A nanobody against a bacterial DUF2442 domain-containing protein

The surface this nanobody covers on its target, a bacterial DUF2442 domain-containing protein, has three parts: a hydrophobic patch formed largely by helices, a strand offering an aspartate and backbone hydrogen bonds, and a loop presenting an isoleucine.

Target sequence: MEKIHDVEYIRFSHDSCILKVDGQEYRFLLSEISKKLSNASEVERNHYRIMASGYGIHWPLLDEDLSIDGLLGIIHAPPVHLTKRVRYSQAA

Starting nanobody: QVQLQESGGGLVQAGGSLRLSCAASGFTDRIVNVGWYRQAPGKEREFVAAILWNGRTNYADSVKGRFTISRDNAKNTVYLQMNSLKPEDTAVYYCAARLSFSTSAEDYWGQGTQVTVSS

Predicted complex (target, then binder):
């Protein structure tokens, strides 16, 4: 099984969350990363599923998902090394 | 639609400086993360630097202390100031961006700009 990230937990308080990924904790202001989560109830926030391989977290009640790479600032490199220039679009 | 345009590359002697620009256009949302990558002939593309939505910056070990990434939000432009350039920095430099935190967000890449450092 190829794991991208080890997402250990996400916890919410008032206007922020703490995410532990790959052994490190990150704090995010919810209004900066997701209006849906920022405006959500505690029940809606805590009803989530960590996606396979750890690439993201999905909230079914909100129809929201967040990319772990997006939150960490990782941009996937194109896989082609023979092409001079490559334009990618990536669906998760 | 969304386009990234790199500029500022060229030929420079070792020890010199260049400033690369990555201008973004055609987007409907704020760009959340922008990074620079480079690829030398016969090598895999490697990470150089990134600036995040919250202003945090990350650098590859090989460029720390020599390169500085910055952003001008008014111009939707990200800069890479490259100082103390070495022949090993010779590569095509690519700008890349992510527009949202969604898992369905697309990653966008520019066409690249050549940086050549002569000894």
């Amino acid at each position: 099984m190829e794991k991208i990230h080890d997402v250990e937990y996400i916890r919410f308080s008032h206007d922020s969350c703490i995410l532990k990924v790959d052994g490190q904790e990150y704090r995010f202001l919810l209004s900066e990363i997701s209006k849906k989560l920022s405006n959500a109830s505690e029940v809606e926030r805590n009803h989530y599923r960590i996606m396979a391989s750890g690439y993201g977290i999905h909230w079914p009640l909100l129809d929201e998902d967040l990319s772990i790479d997006g939150l960490l600032g990782i941009i996937h490199a194109p896989p082609v090394h023979l092409t001079k220039r490559v334009r990618y679009s990536q669906a998760a | 639609q969304v386009q990234l345009q790199e500029s500022g590359g060229g030929l420079v002697q070792a020890g010199g400086s260049l400033r690369l620009s990555c201008a973004a256009s055609g987007f409907t949302d704020r760009i959340v993360n922008v990074g620079w990558y480079r690829q030398a002939p016969g090598k895999e593309r490697e990470f150089v630097a990134a600036i995040l939505w919250n202003g945090r910056t990350n650098y590859a070990d090989s460029v720390k202390g020599r390169f500085t990434i910055s952003r001008d939000n008014a111009k939707n432009t990200v800069y890479l100031q490259m100082n103390s350039l070495k022949p090993e920095d010779t590569a095509v430099y690519y700008c890349a961006a992510r527009l949202s935190f969604s898992t369905s967000a697309e990653d966008y890449w520019g066409q690249g700009t050549q940086v050549t450092v002569s000894s």

Every structure and every verdict on binding here comes from computation, not measurement. Residues are numbered sequentially along each chain, without an antibody scheme. Mutations are always in the binder, and each mutant is made from and compared with the baseline, the best design so far.

At the start, binder Trp53 in CDR2 and Phe101 in CDR3 cover target Ile33 and Leu71. Binder Thr103 lies along the strand at target Asp65, while binder Tyr37, Ala96, Asp107 and Trp109 surround target Ile75.

Would you expect Arg56Asn + Arg98Phe to help this binder engage the target?

Result: No, it is predicted to hinder engagement severely. In the baseline, binder Arg56 in CDR2 only grazes target Tyr26, and Arg98 in CDR3 brushes target Ser67, Gly70, Ile74 and Ile75. The mutant, which lacks both positive charges, cannot be placed reliably on the target. Such light contacts do not explain so large a loss.

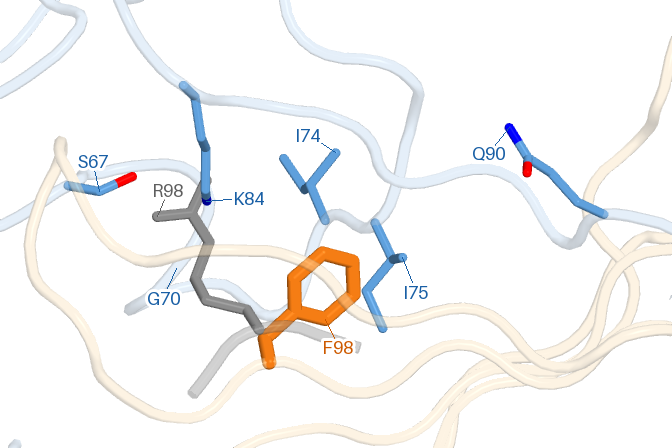
Arg98Phe, with the old side chain in gray, the new one in orange and target residues including Ser67, Gly70 and Ile75 in blue. Here and below, any dashes link polar atoms that lie close in one sampled model; only those that persist from model to model count as bonds in the text.

Is predicted binding lost with Asn33Ser + Phe101Asp?

Result: Yes, predicted binding declines sharply. Binder Asn33 in CDR1 normally hydrogen-bonds to the backbone of target Gly70, and Phe101 rests against target Ile33, Gly70 and Leu71. No dependable complex emerges for the mutant. Serine may be too short to keep the bond, and aspartate brings charge to a nonpolar patch, but their effects cannot be separated.

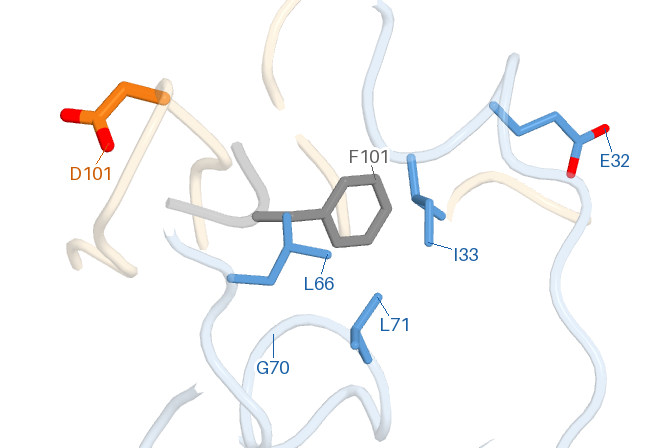
Phe101Asp laid onto the earlier design's pose, near target Ile33, Gly70 and Leu71.

Is Trp53Phe + Phe101Leu harmful or helpful?

Result: Helpful, according to the prediction, and this becomes the baseline. Binder Phe53 keeps tryptophan's contacts with target Phe28, Ile33 and Leu71, and lies against target Glu32 instead of hydrogen-bonding to it. Binder Leu101 gives up target Leu71 but retains Ile33, Gly70 and the backbone hydrogen bond with Ser67. Binder Arg98 also settles onto target Gly70. Smaller hydrophobic side chains may share this patch more comfortably, though neither can be credited alone.

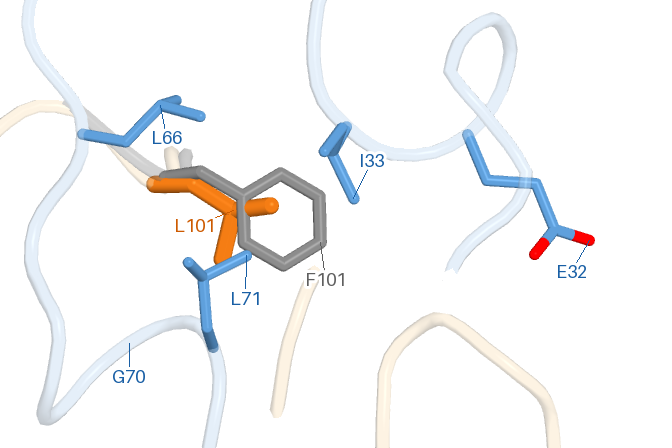
Phe101Leu beside target Ile33, Leu66, Gly70 and Leu71.

Suppose your budget covers only mutants expected to improve binding. Does Leu101Ile qualify?

Result: It does not; predicted binding goes down. Isoleucine keeps leucine's contacts and adds target Leu66. However, binder Ser102 and the Thr103 backbone lose hydrogen bonds to target Asp65, and binder Arg98 leaves target Gly70. Branching close to the backbone probably disturbs how CDR3 meets the strand.

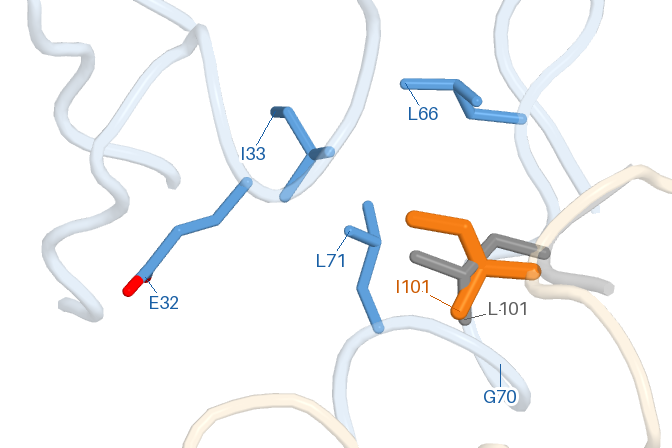
Leu101Ile beside target Ile33, Leu66 and Gly70.

Is the Leu101Lys mutant expected to bind more tightly than the baseline?

Result: No, it is expected to bind far less tightly. Leucine sits against target Ile33 and Gly70, whereas the lysine mutant finds no convincing position on the target. The likely cause is the cost of burying a charged amine in a hydrophobic site.

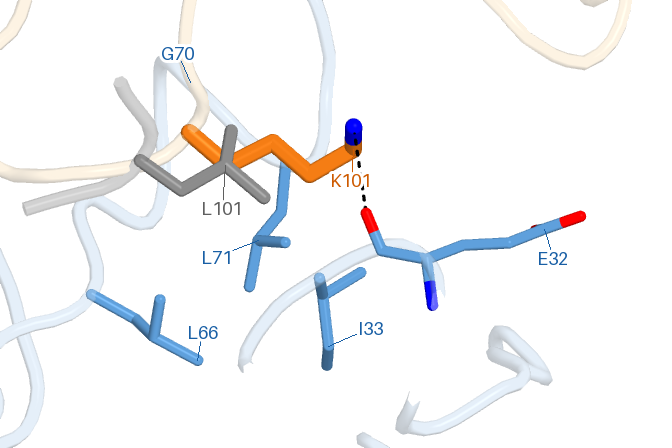
Leu101Lys with target Glu32, Ile33 and Gly70.

Is Leu101Tyr + Thr103His better than, worse than or the same as the baseline?

Result: Much worse, as modelled. Besides replacing the leucine at target Ile33, this removes a threonine that touches target Met51, Tyr55, Leu66 and Ser67 and hydrogen-bonds to Asp65. The mutant's placement is too uncertain to read contacts from. Either ring could crowd this closely fitted stretch of CDR3.

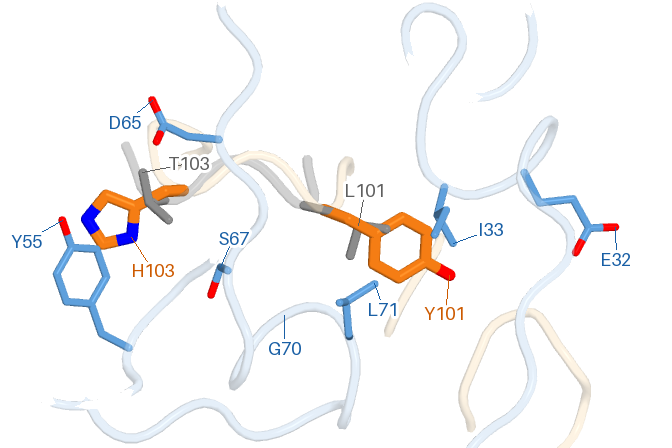
Leu101Tyr + Thr103His with target Ile33, Tyr55, Asp65 and Ser67.

Would you expect Phe53Pro + Ser104Gly to help the binder engage the target?

Result: No, it is expected to hinder engagement. Proline keeps only target Leu71 of phenylalanine's partners, letting go of Phe28, Glu32 and Ile33. Glycine loses serine's faint contact with target Asp65, and the binder shifts. Uncovering the hydrophobic patch is a plausible cause, although both mutations could also alter loop shape.

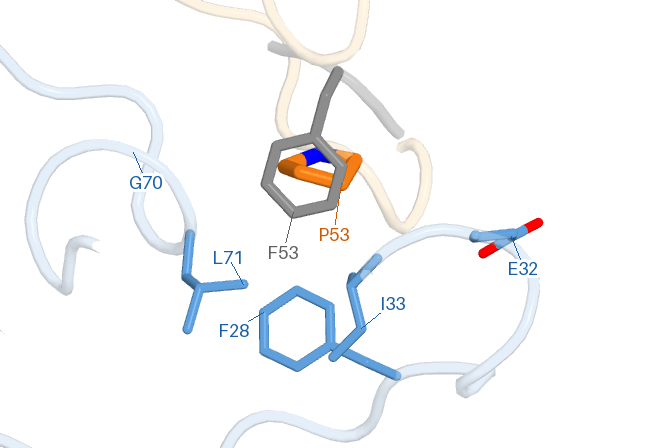
Phe53Pro with target Phe28, Glu32, Ile33 and Leu71.

Is predicted binding lost with Leu101Ile + Asp107Gly?

Result: Yes, computed binding declines. Isoleucine again reaches target Leu66 while binder Ser102 and Thr103 lose hydrogen bonds to target Asp65. Binder Asp107 in CDR3 leans on target Ile75 and bonds to the His76 backbone, but glycine merely skims Ile75. Since Leu101Ile is unfavorable alone, glycine's share is unclear.

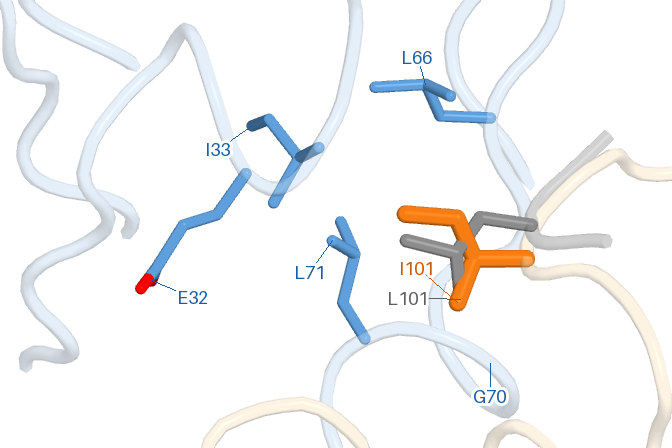
The Leu101Ile mutation of this pair, near target Ile33, Leu66 and Gly70.

Is Gly35Gln + Ala105Gly harmful or helpful?

Result: Helpful, the prediction suggests, and both mutations join the baseline. Binder Gly35 in CDR1 hardly reaches target Ile75, whereas glutamine lies against it. The binder repositions, and its Tyr37 loses a hydrogen bond to that isoleucine's backbone. Binder position 105 in CDR3 has no lasting contact before or after. Glutamine may fill a gap, but added CDR3 flexibility could also contribute.

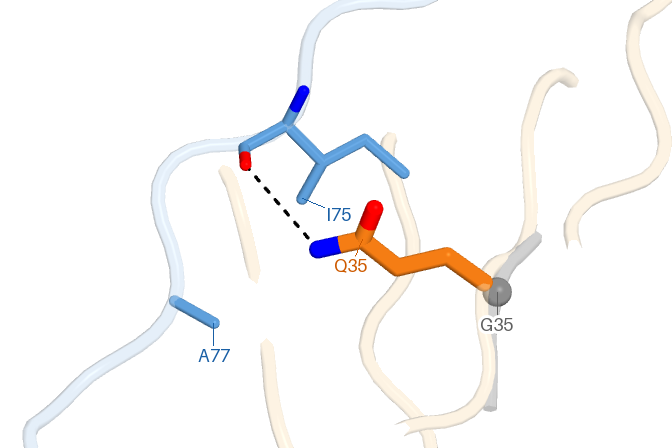
Gly35Gln near target Ile75 and Ala77, with the old binder laid onto the new pose.

If only predicted improvements earn a place in the budget, does Asn33Gly qualify?

Result: It does not; predicted binding falls steeply. Asparagine hydrogen-bonds to the backbone of target Gly70 and, in this baseline, touches target Ile75. Glycine does neither. The binder moves, and its Asp107 loses the bond to target His76, suggesting that the asparagine helps align the wider interface.

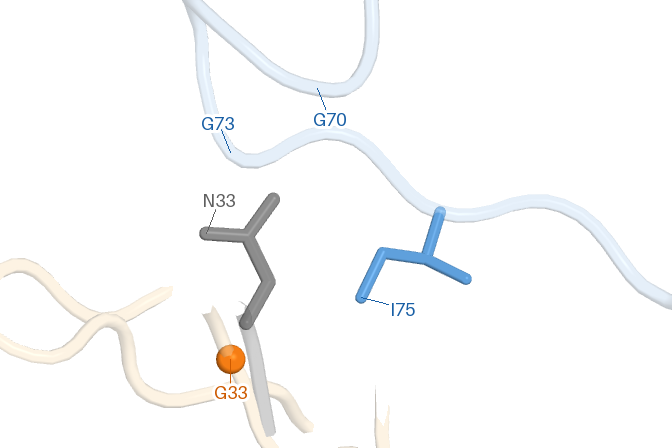
Asn33Gly with target Gly70, Gly73 and Ile75.

Is the Phe53Gly + Asp107Leu mutant expected to bind more tightly than the baseline?

Result: No, much less tightly in the prediction. Glycine gives up phenylalanine's hold on target Phe28, Ile33 and Leu71. Leucine keeps neither aspartate's contact with target Ile75 nor its bond to His76, and the binder changes position. Weakening two separate parts of the interface at once may explain the size of the drop.

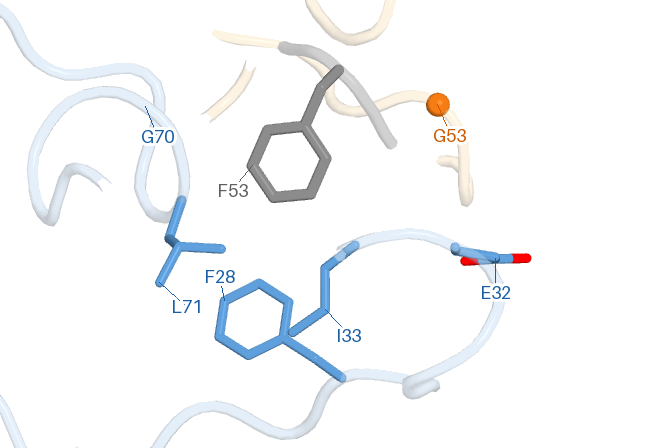
Phe53Gly with target Phe28, Ile33 and Leu71.

Is Leu99Ser better than, worse than or the same as the baseline?

Result: Far better, as computed, and it becomes the baseline. Neither residue at this CDR3 position makes a persistent target contact, so the effect appears indirect. As the binder resettles, its Arg98 gains a hydrogen bond to target Ser67, its Asn33 meets target Gly73 and its Asn54 meets target Glu32. Binder Leu52 releases target Gly73, and binder Ser102 loses its bond to target Asp65. A small polar residue may let the loop adopt a more suitable shape.

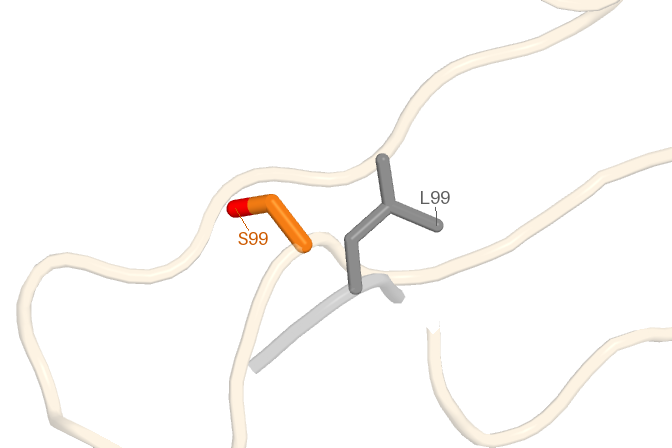
Leu99Ser, with no target residue near enough to be drawn.

Would you expect Ser102Thr + Thr103Lys to help engagement?

Result: No, it is predicted to hinder it. Binder position 102 stays in light contact with the strand. Lysine forms a salt bridge with target Asp65 and a backbone hydrogen bond to Tyr55, but loses threonine's hydrogen bonds to Asp65 and its contacts with target Met51 and Ser67. The charge pair seemingly cannot replace threonine's compact fit, though lysine is not tested alone.

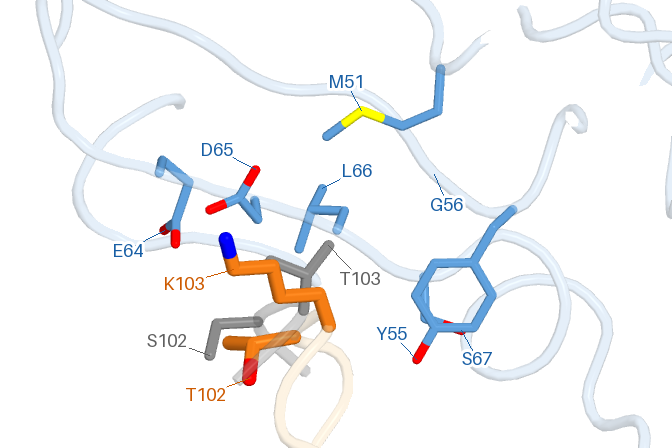
Ser102Thr + Thr103Lys with target Met51, Tyr55, Asp65 and Ser67.

Is predicted binding lost with Asp107Arg?

Result: Yes, modelled binding declines greatly. Like aspartate, arginine touches target Ile75 and bonds to the His76 backbone, so its own contacts do not explain the loss. The binder shifts, however, and its framework Trp109 loses both target Ile75 and a hydrogen bond to His76. The longer, oppositely charged side chain may keep its partners at its neighbor's expense.

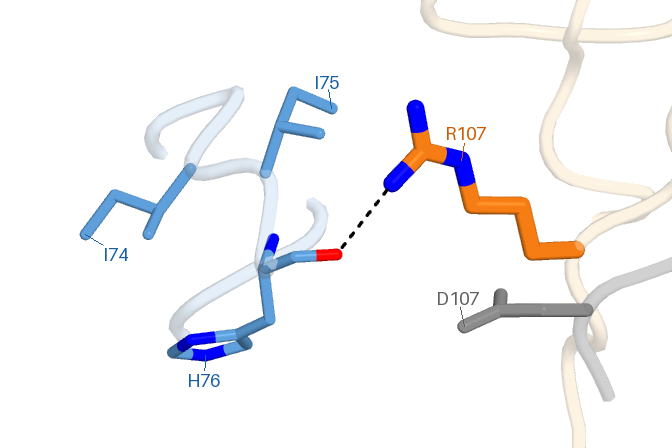
Asp107Arg with target Ile74, Ile75 and His76.

Is Gln35Gly + Leu101Phe harmful or helpful?

Result: Very harmful, by prediction. Both mutations restore starting residues. In this baseline, glutamine rests on target Ile75 and also hydrogen-bonds to the Gly73 backbone; glycine only grazes Ile75. Phenylalanine regains target Leu71 while binder Phe53 loses it, which hints that the rings compete for space. The binder moves, and its Asp107 and Trp109 lose their bonds to target His76. Either reversal could be responsible.

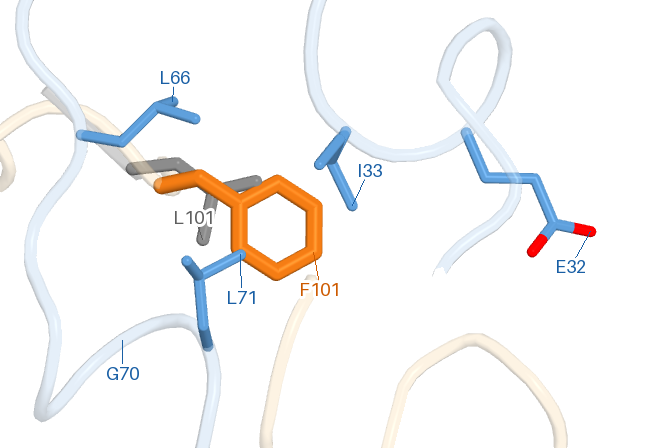
Leu101Phe with target Ile33, Gly70 and Leu71.

With a budget reserved for expected gains, does Phe53Arg + Ser102Thr qualify?

Result: It does not; predicted binding goes down. Arginine hydrogen-bonds to the backbone of target Glu32 but abandons the ring's contacts with target Phe28, Ile33 and Leu71. Threonine, like serine, only brushes the strand. The lost hydrophobic contact is the likelier cause, but Ser102Thr is never isolated.

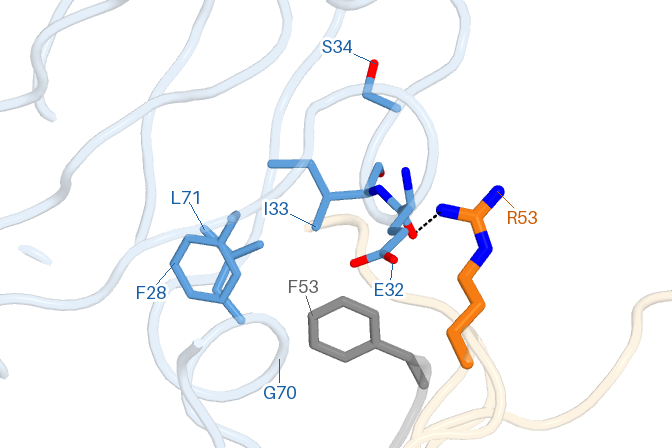
Phe53Arg with target Phe28, Glu32, Ile33 and Leu71.

The best design overall carries Gly35Gln + Trp53Phe + Leu99Ser + Phe101Leu + Ala105Gly. It is predicted to bind far better than the starting nanobody, and its interface is modelled with confidence.

Final nanobody: QVQLQESGGGLVQAGGSLRLSCAASGFTDRIVNVQWYRQAPGKEREFVAAILFNGRTNYADSVKGRFTISRDNAKNTVYLQMNSLKPEDTAVYYCAARSSLSTSGEDYWGQGTQVTVSS

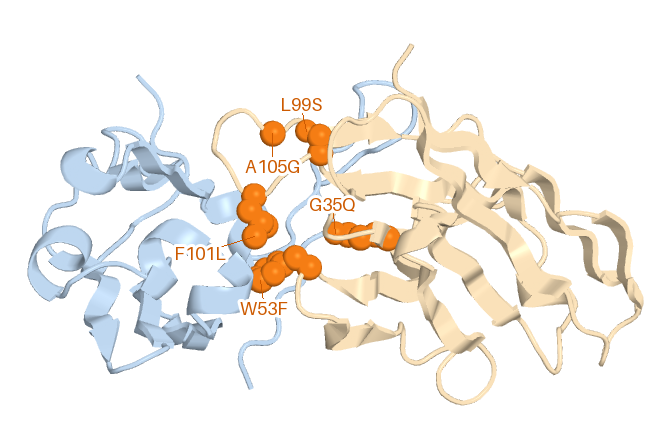
The whole final complex, with the target in pale blue, the binder in pale orange and side chains that differ from the start as orange spheres.

On this target's hydrophobic patch, the predictions favor nonpolar side chains of moderate size: binder Phe53 over target Phe28, Ile33 and Leu71, and binder Leu101 against target Ile33 and Gly70. Along the strand they favor close hydrogen bonding, from compact binder Thr103 to target Asp65, and from binder Arg98 and the Leu101 backbone to target Ser67.

Around target Ile75, they favor side chains that both pack and bond to the target's backbone: binder Asn33, Gln35, Asp107 and Trp109. Away from direct contact, they prefer serine to leucine at binder position 99. They argue against charge or branching next to the backbone at binder position 101, glycine at 33 and arginine at 107. On the less direct evidence of paired mutations, they also discourage removing the aromatic ring at 53 or adding bulk at 103.